# A nanobody against an anti-sigma factor antagonist

The starting design is a nanobody whose loops and part of whose framework lie against a largely helical face of the target, an anti-sigma factor antagonist from the FCB group of bacteria. All structures here are computed, and every change in binding reflects a model's assessment of the interface rather than a measurement. Residues are numbered sequentially along each chain, not by an antibody scheme.

Target: MKLEIKPSGDATVLELSGDVTDVSDSGLMRETVHKLAEQGKTKVVADLGNVGLMNSLGIGMLIASYTTLKNKAGDLKLANITDRIKSLLVITRLLTVFDCYDSVNEAVRSFKK

Starting nanobody: EVQLVESGGGVVQPGGSLRLSCVASRISFRLLLVAWYRQTPGNQRDWLATIFLNIFMNYADSVKGRFTVSRDNAKNTVYLQMNSLRPEDTALYYCRDFKRDYWGQGTLVTVSS

This is the structural model for those sequences.
Amino acid sequence: MKLEIKPSGDATVLELSGDVTDVSDSGLMRETVHKLAEQGKTKVVADLGNVGLMNSLGIGMLIASYTTLKNKAGDLKLANITDRIKSLLVITRLLTVFDCYDSVNEAVRSFKK
Amino acid sequence: EVQLVESGGGVVQPGGSLRLSCVASRISFRLLLVAWYRQTPGNQRDWLATIFLNIFMNYADSVKGRFTVSRDNAKNTVYLQMNSLRPEDTALYYCRDFKRDYWGQGTLVTVSS
Repeated sequence: MKLEIKPSGDATVLELSGDVTDVSDSGLMRETVHKLAEQGKTKVVADLGNVGLMNSLGIGMLIASYTTLKNKAGDLKLANITDRIKSLLVITRLLTVFDCYDSVNEAVRSFKK
Repeated sequence: EVQLVESGGGVVQPGGSLRLSCVASRISFRLLLVAWYRQTPGNQRDWLATIFLNIFMNYADSVKGRFTVSRDNAKNTVYLQMNSLRPEDTALYYCRDFKRDYWGQGTLVTVSS
């Protein structure tokens, strides 16, 4: 998994690419989100458009990152989810927890309201 | 509306154990992503543990190894098993459901030496 950090307005965009299947992938995202939260950057968008496979470690990564941000009165929003990722969120019932958007821009705009 | 209800608090000696329970006030509300927090007077709520569908559990370093979060799906109940209790564990304990961001009123745990 590759992770790139880009500011966008009031939000921080995390661009993920590749597969999210290893402990190291989960650790990278969780540590990045922890650092952002400590800096007060608690409005985070995860761009999942280039993510391939995601297993239970990837789900745990999303949950841990989400709860870290919610504990600081922030949020983790998901953008560009593929049909594969959407099916995984449906099966795990996480689609009722995460706010999902068709684009990064829509997700970033949702924080301004 | 739905409220969460914590129970199982009480007075115990150092080294003792307690098991806290978290349920929803309406049987139709299924607990999904739940976390436990505690609060002492004049302080913010401290995150302790998170559980998702018995497949993901995460703990704060301060309680790892002593506290265990679990779920009984049939009873729609989330538990916090607290072992090796210390005086500093004295607090009001809350559960939180992230699906609708519901909280309980809290259950008091007193660990007296």

The binder's Leu33, Phe52 and Phe56 gather around the target's Ile63, with Phe52 also reaching Thr92 and Leu94. Further along the Ile63 helix, Phe98 of CDR3 rests on the target's Tyr66, Thr67 and Lys70, and framework Tyr37 hydrogen-bonds to its Asn71. Each design below is compared with the parent sequence, meaning the best one so far.

## CDR1 and the target's Arg93

The binder bearing leucine 32 to tryptophan is predicted to hold the target less well than the parent sequence. Leu32 lies against the target's Arg93, and the indole keeps that contact while adding Thr96. The contacts do not explain the loss.

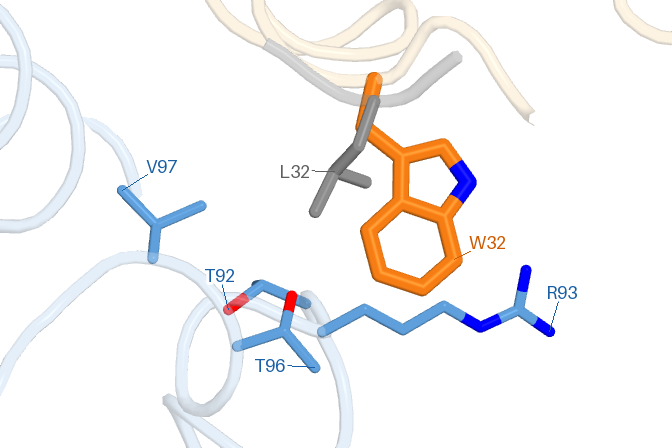
Leucine 32 to tryptophan near the target's Arg93 and Thr96, with the old side chain gray, the new one orange and target residues blue. Only one of the repeated predictions is pictured each time, with dashes for its possible hydrogen bonds; a bond that most other predictions lack is treated as absent in the text.

With arginine 30 to aspartate, computed affinity comes out about even. The binder's Arg30 has no steady partner, whereas aspartate forms a salt bridge with the target's Arg93. An exposed ion pair may barely repay the cost of shedding water, and the mutation is not kept.

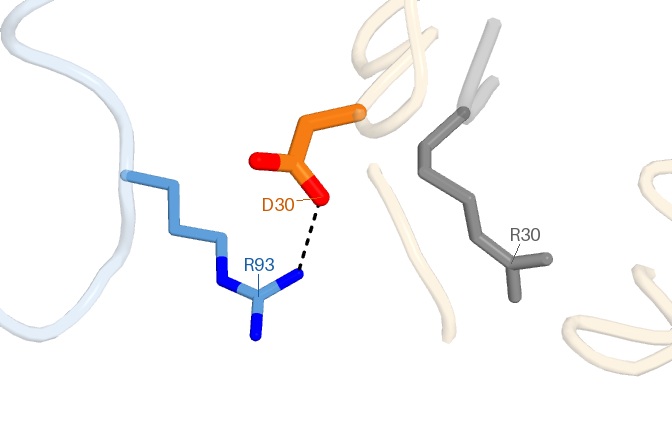
Arginine 30 to aspartate, with the target's Arg93.

## CDR2 and CDR3 along the helix

After asparagine 58 to tyrosine, modelled binding is reduced. The binder's Asn58 hydrogen-bonds to the target's own Arg30, and tyrosine gives this up to lean on Gly60. The ring contact seems a poor exchange for the polar one.

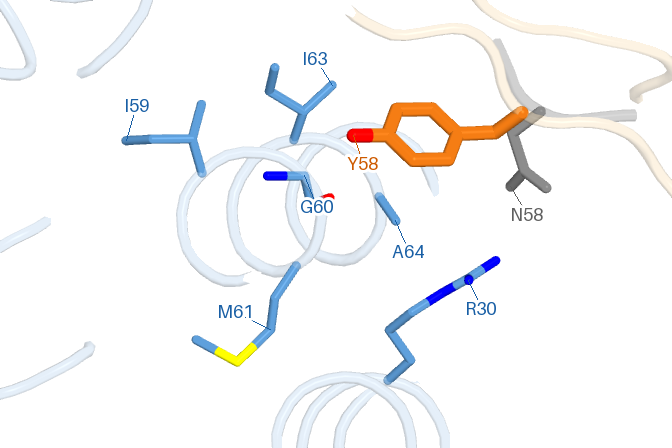
Asparagine 58 to tyrosine, with the target's Arg30 and Gly60.

Phenylalanine 98 to serine yields a far looser binder in the prediction. The model no longer places the nanobody reliably, so there are no new contacts to read. Presumably a small hydroxyl side chain cannot replace the ring's cover of the target's Tyr66, Thr67 and Lys70.

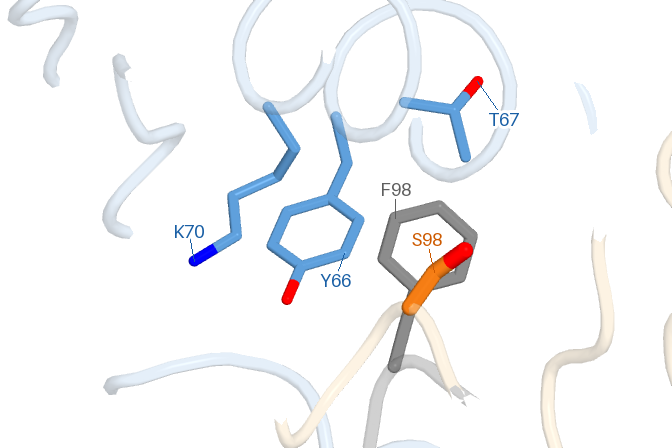
Phenylalanine 98 to serine, laid onto the parent's pose beside the target's Tyr66, Thr67 and Lys70.

For phenylalanine 52 to threonine, the predicted change in binding is a decrease. Threonine still touches the target's Ile63 and Leu94 but lets go of Thr92, and neighbouring contacts shuffle. It is probably too short to span this patch.

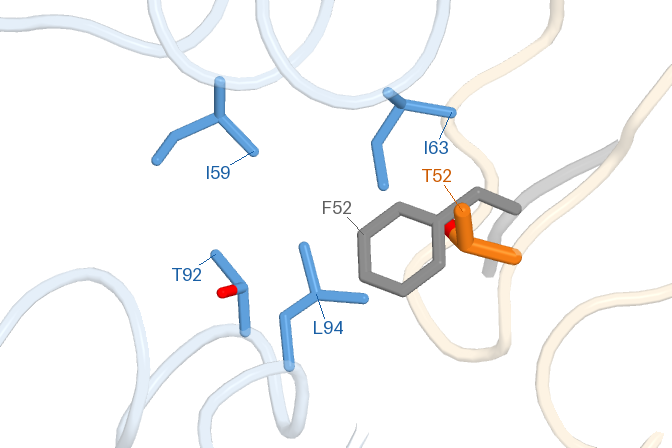
Phenylalanine 52 to threonine, with the target's Ile63, Thr92 and Leu94.

The phenylalanine 98 to arginine design is expected to underperform the parent sequence badly. As with serine, no dependable binding mode emerges. Arginine has ample length, but it would bring positive charge beside the target's Lys70, where a nonpolar ring sat.

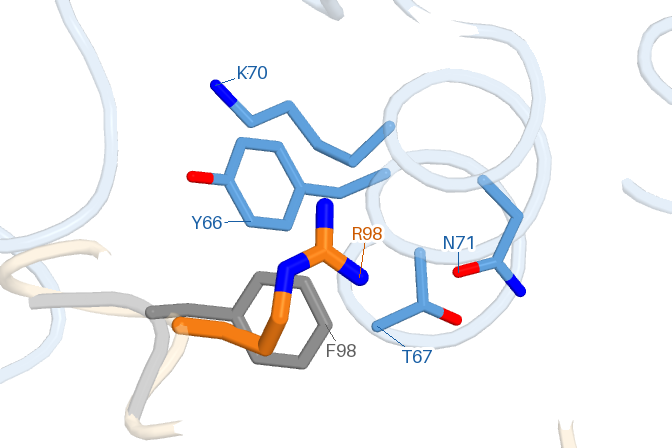
Phenylalanine 98 to arginine, overlaid on the parent's pose near the target's Tyr66, Thr67 and Lys70.

Carrying leucine 53 to phenylalanine, the binder is predicted to stick less well than the parent sequence. Leu53 only grazes the target's Thr92, and the ring finds no lasting contact. So small a difference leaves the drop unexplained.

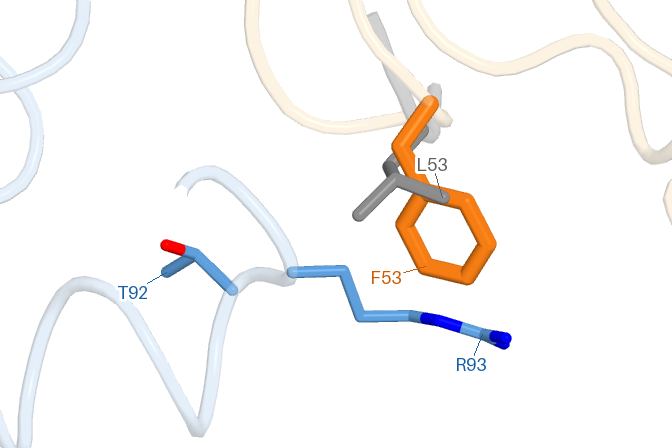
Leucine 53 to phenylalanine, near the target's Thr92 and Arg93.

The computed affinity of the threonine 50 to tyrosine design comes out ahead. Thr50 merely brushes the target's Ile63 and Thr67, while tyrosine packs against both and against Ala64, hydrogen-bonding to that alanine's backbone. The binder's Phe56 also picks up Ser56 and Ile59 on the target. The ring plausibly fills spare room along the helix, and this becomes the parent sequence.

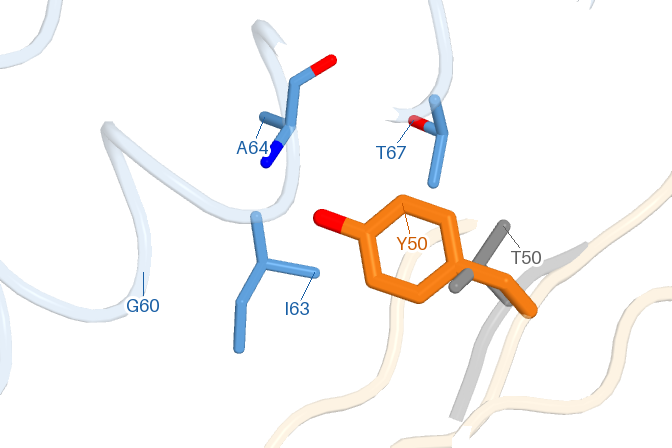
Threonine 50 to tyrosine, with the target's Ile63, Ala64 and Thr67.

Following phenylalanine 98 to leucine, modelled binding improves. Leucine keeps the packing on the target's Tyr66, Thr67 and Lys70, and its backbone now hydrogen-bonds to Lys70. Elsewhere, the binder's Trp47 reaches Thr67, and its Leu33 and Phe52 reach Val97. A more compact hydrophobic group may let the surfaces settle together. Leu98 joins Tyr50 in the parent sequence.

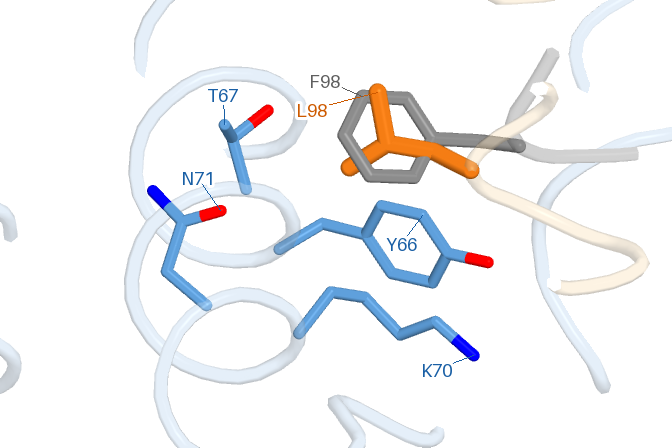
Phenylalanine 98 to leucine, with the target's Tyr66, Thr67 and Lys70.

## Between the helix and the Thr92 to Asp99 stretch

Phenylalanine 52 to valine gives a much weaker predicted binder. In this parent sequence the ring lies on the target's Arg93, Leu94 and Val97, whereas valine reaches only Ile63. The binder's Leu33 and Leu98 lose some helix contacts too. Taken with threonine, this suggests that position 52 needs reach as well as hydrophobicity.

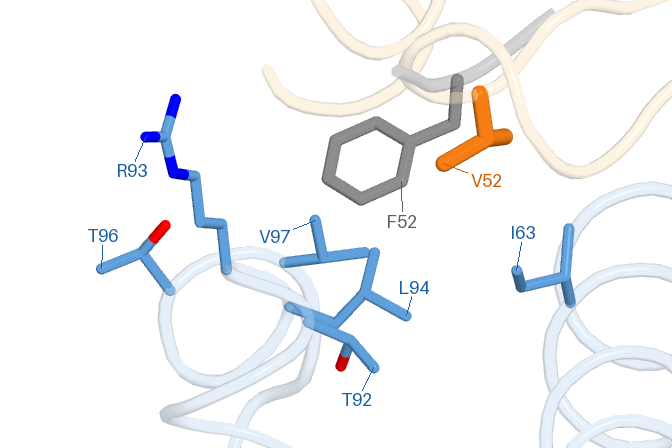
Phenylalanine 52 to valine, with the target's Ile63, Arg93, Leu94 and Val97.

With leucine 33 to tyrosine, the model reports a fall in binding. Tyrosine keeps the target's Val97 and hydrogen-bonds to Thr96 and the Arg93 backbone, but abandons Ile63 and Tyr66. The binder's Leu98 also loses its packing on the helix. The larger side chain may lever the nanobody away from contacts worth more than the new bonds.

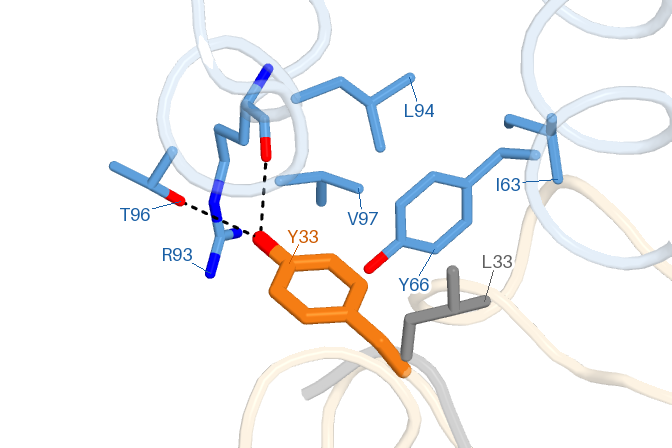
Leucine 33 to tyrosine, with the target's Ile63, Tyr66, Arg93, Thr96 and Val97.

The reversion of tyrosine 50 to threonine roughly matches the parent sequence in predicted binding. The ring's packing and its bond to the target's Ala64 backbone disappear, replaced by a hydrogen bond to Thr67. Tyrosine's earlier advantage thus seems to depend on context and is not evident with Leu98 present. The parent sequence retains Tyr50.

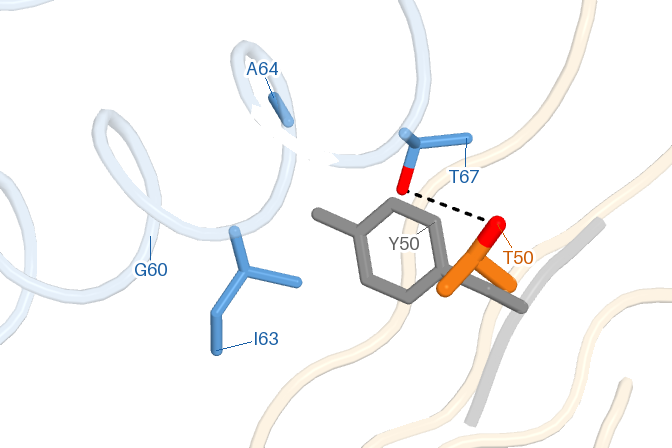
Tyrosine 50 to threonine, with the target's Ile63, Ala64 and Thr67.

A binder with lysine 99 to tryptophan is expected to hold the target far worse. Lys99 now packs on the target's Val97, hydrogen-bonds to its backbone and forms a salt bridge with the target's Asp99. With tryptophan, the model cannot settle on a complex. Lost charge, added bulk or both could be responsible.

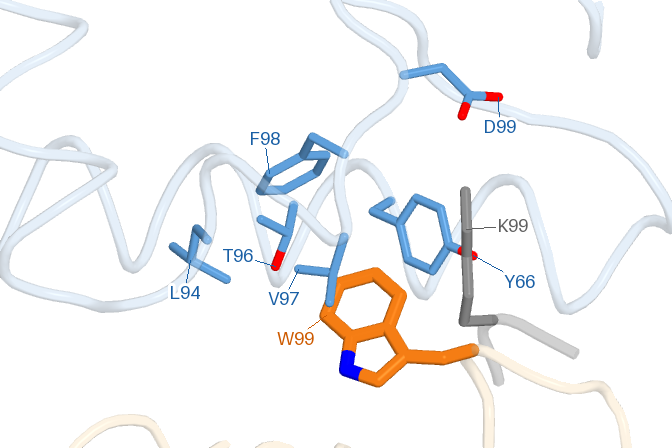
Lysine 99 to tryptophan, near the target's Val97 and Asp99.

For leucine 98 to arginine, computed affinity comes out far behind. Leucine's contacts with the target's Tyr66, Thr67 and Lys70 give way to an uncertain placement of the whole nanobody. Arginine has now fared poorly in both backgrounds, which fits a site that prefers a nonpolar side chain.

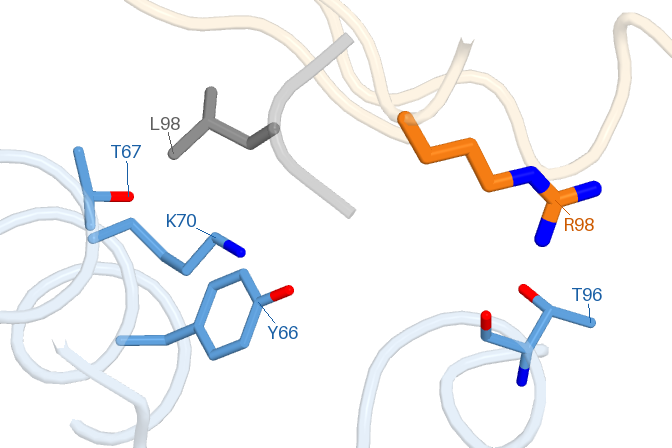
Leucine 98 to arginine, superposed on the parent's pose by the target's Tyr66, Thr67 and Lys70.

After phenylalanine 52 to tyrosine, predicted binding is improved. The ring stays on the target's Leu94 and shifts its other packing from Arg93 and Val97 to Ile63 and Thr92, while the residue gains hydrogen bonds to the backbone of Thr92 and Arg93. Tyrosine appears to keep the reach that threonine and valine lack and add a polar anchor, outweighing some packing lost elsewhere. Tyr52 enters the parent sequence.

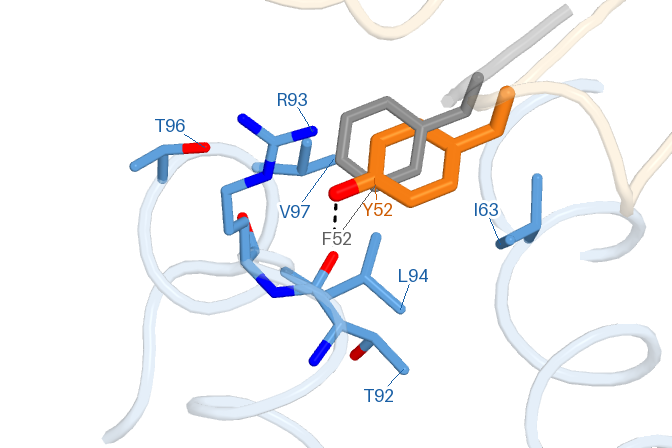
Phenylalanine 52 to tyrosine, with the target's Ile63, Thr92, Arg93 and Leu94.

## The rim around Arg93

Arginine 30 to glutamate yields a binder about equivalent to the parent sequence in the model. The binder's Arg30 now sits near the like charge of the target's Arg93, and glutamate turns this into a salt bridge, while Tyr52 loses its packing on Thr92. As with aspartate, the pairing brings no clear benefit, so arginine stays.

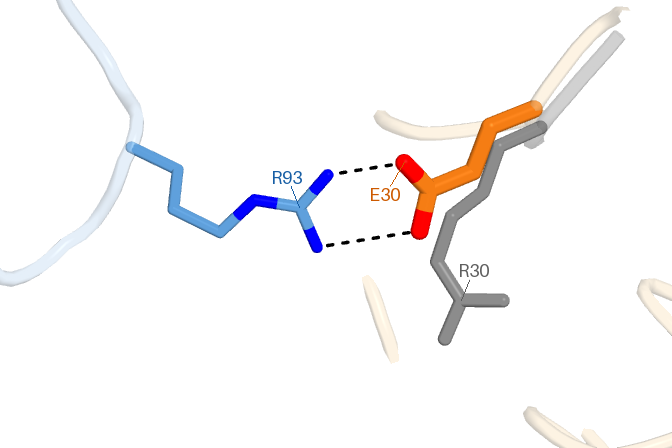
Arginine 30 to glutamate, with the target's Arg93.

For leucine 53 to lysine, the prediction is essentially no change. Leucine skims the target's Thr92, whereas lysine lies against Arg93 despite their shared charge. The binder's Arg30 is no longer close to Arg93, so one repulsion may simply replace another. This mutation is not kept either.

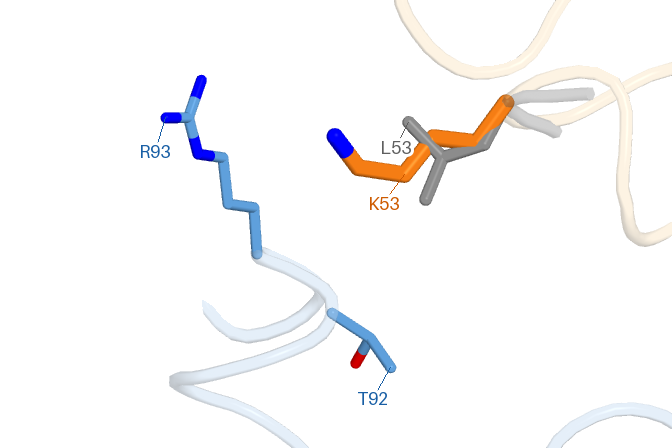
Leucine 53 to lysine, with the target's Thr92 and Arg93.

## What the target asks of a binder

The best design combines threonine 50 to tyrosine, phenylalanine 52 to tyrosine and phenylalanine 98 to leucine. It is predicted to bind far better than the starting nanobody, with a confidently modelled interface.

Final nanobody: EVQLVESGGGVVQPGGSLRLSCVASRISFRLLLVAWYRQTPGNQRDWLAYIYLNIFMNYADSVKGRFTVSRDNAKNTVYLQMNSLRPEDTALYYCRDLKRDYWGQGTLVTVSS

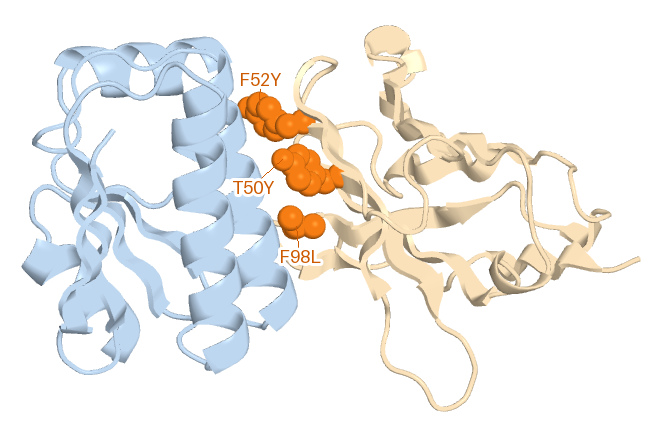
The final complex, with the target pale blue, the binder pale orange and the side chains that differ from the start as orange spheres.

The predictions favor hydrophobic cover of the target's helix from Ile59 to Lys70, with polar anchors alongside. Binder position 98 does best with leucine, tolerates phenylalanine and suffers badly with serine or arginine. Position 52 wants an aromatic ring spanning Ile63 and Leu94, preferably tyrosine, which also bonds to the target's backbone. Tyrosine suits position 50, though threonine does about as well once Leu98 is present. Phe56, Trp47 and Tyr37 also line the helix but were never varied.

The models also favor keeping the binder's Leu33 on Ile63 and Tyr66, its Lys99 paired with the target's Asp99, and a hydrogen-bonding asparagine at 58. They argue against short branched side chains at 52 and against the larger aromatics tried at 32, 33, 53, 58 and 99. Pairing charges with the target's Arg93 looks attractive in a structure, but brings no predicted gain here.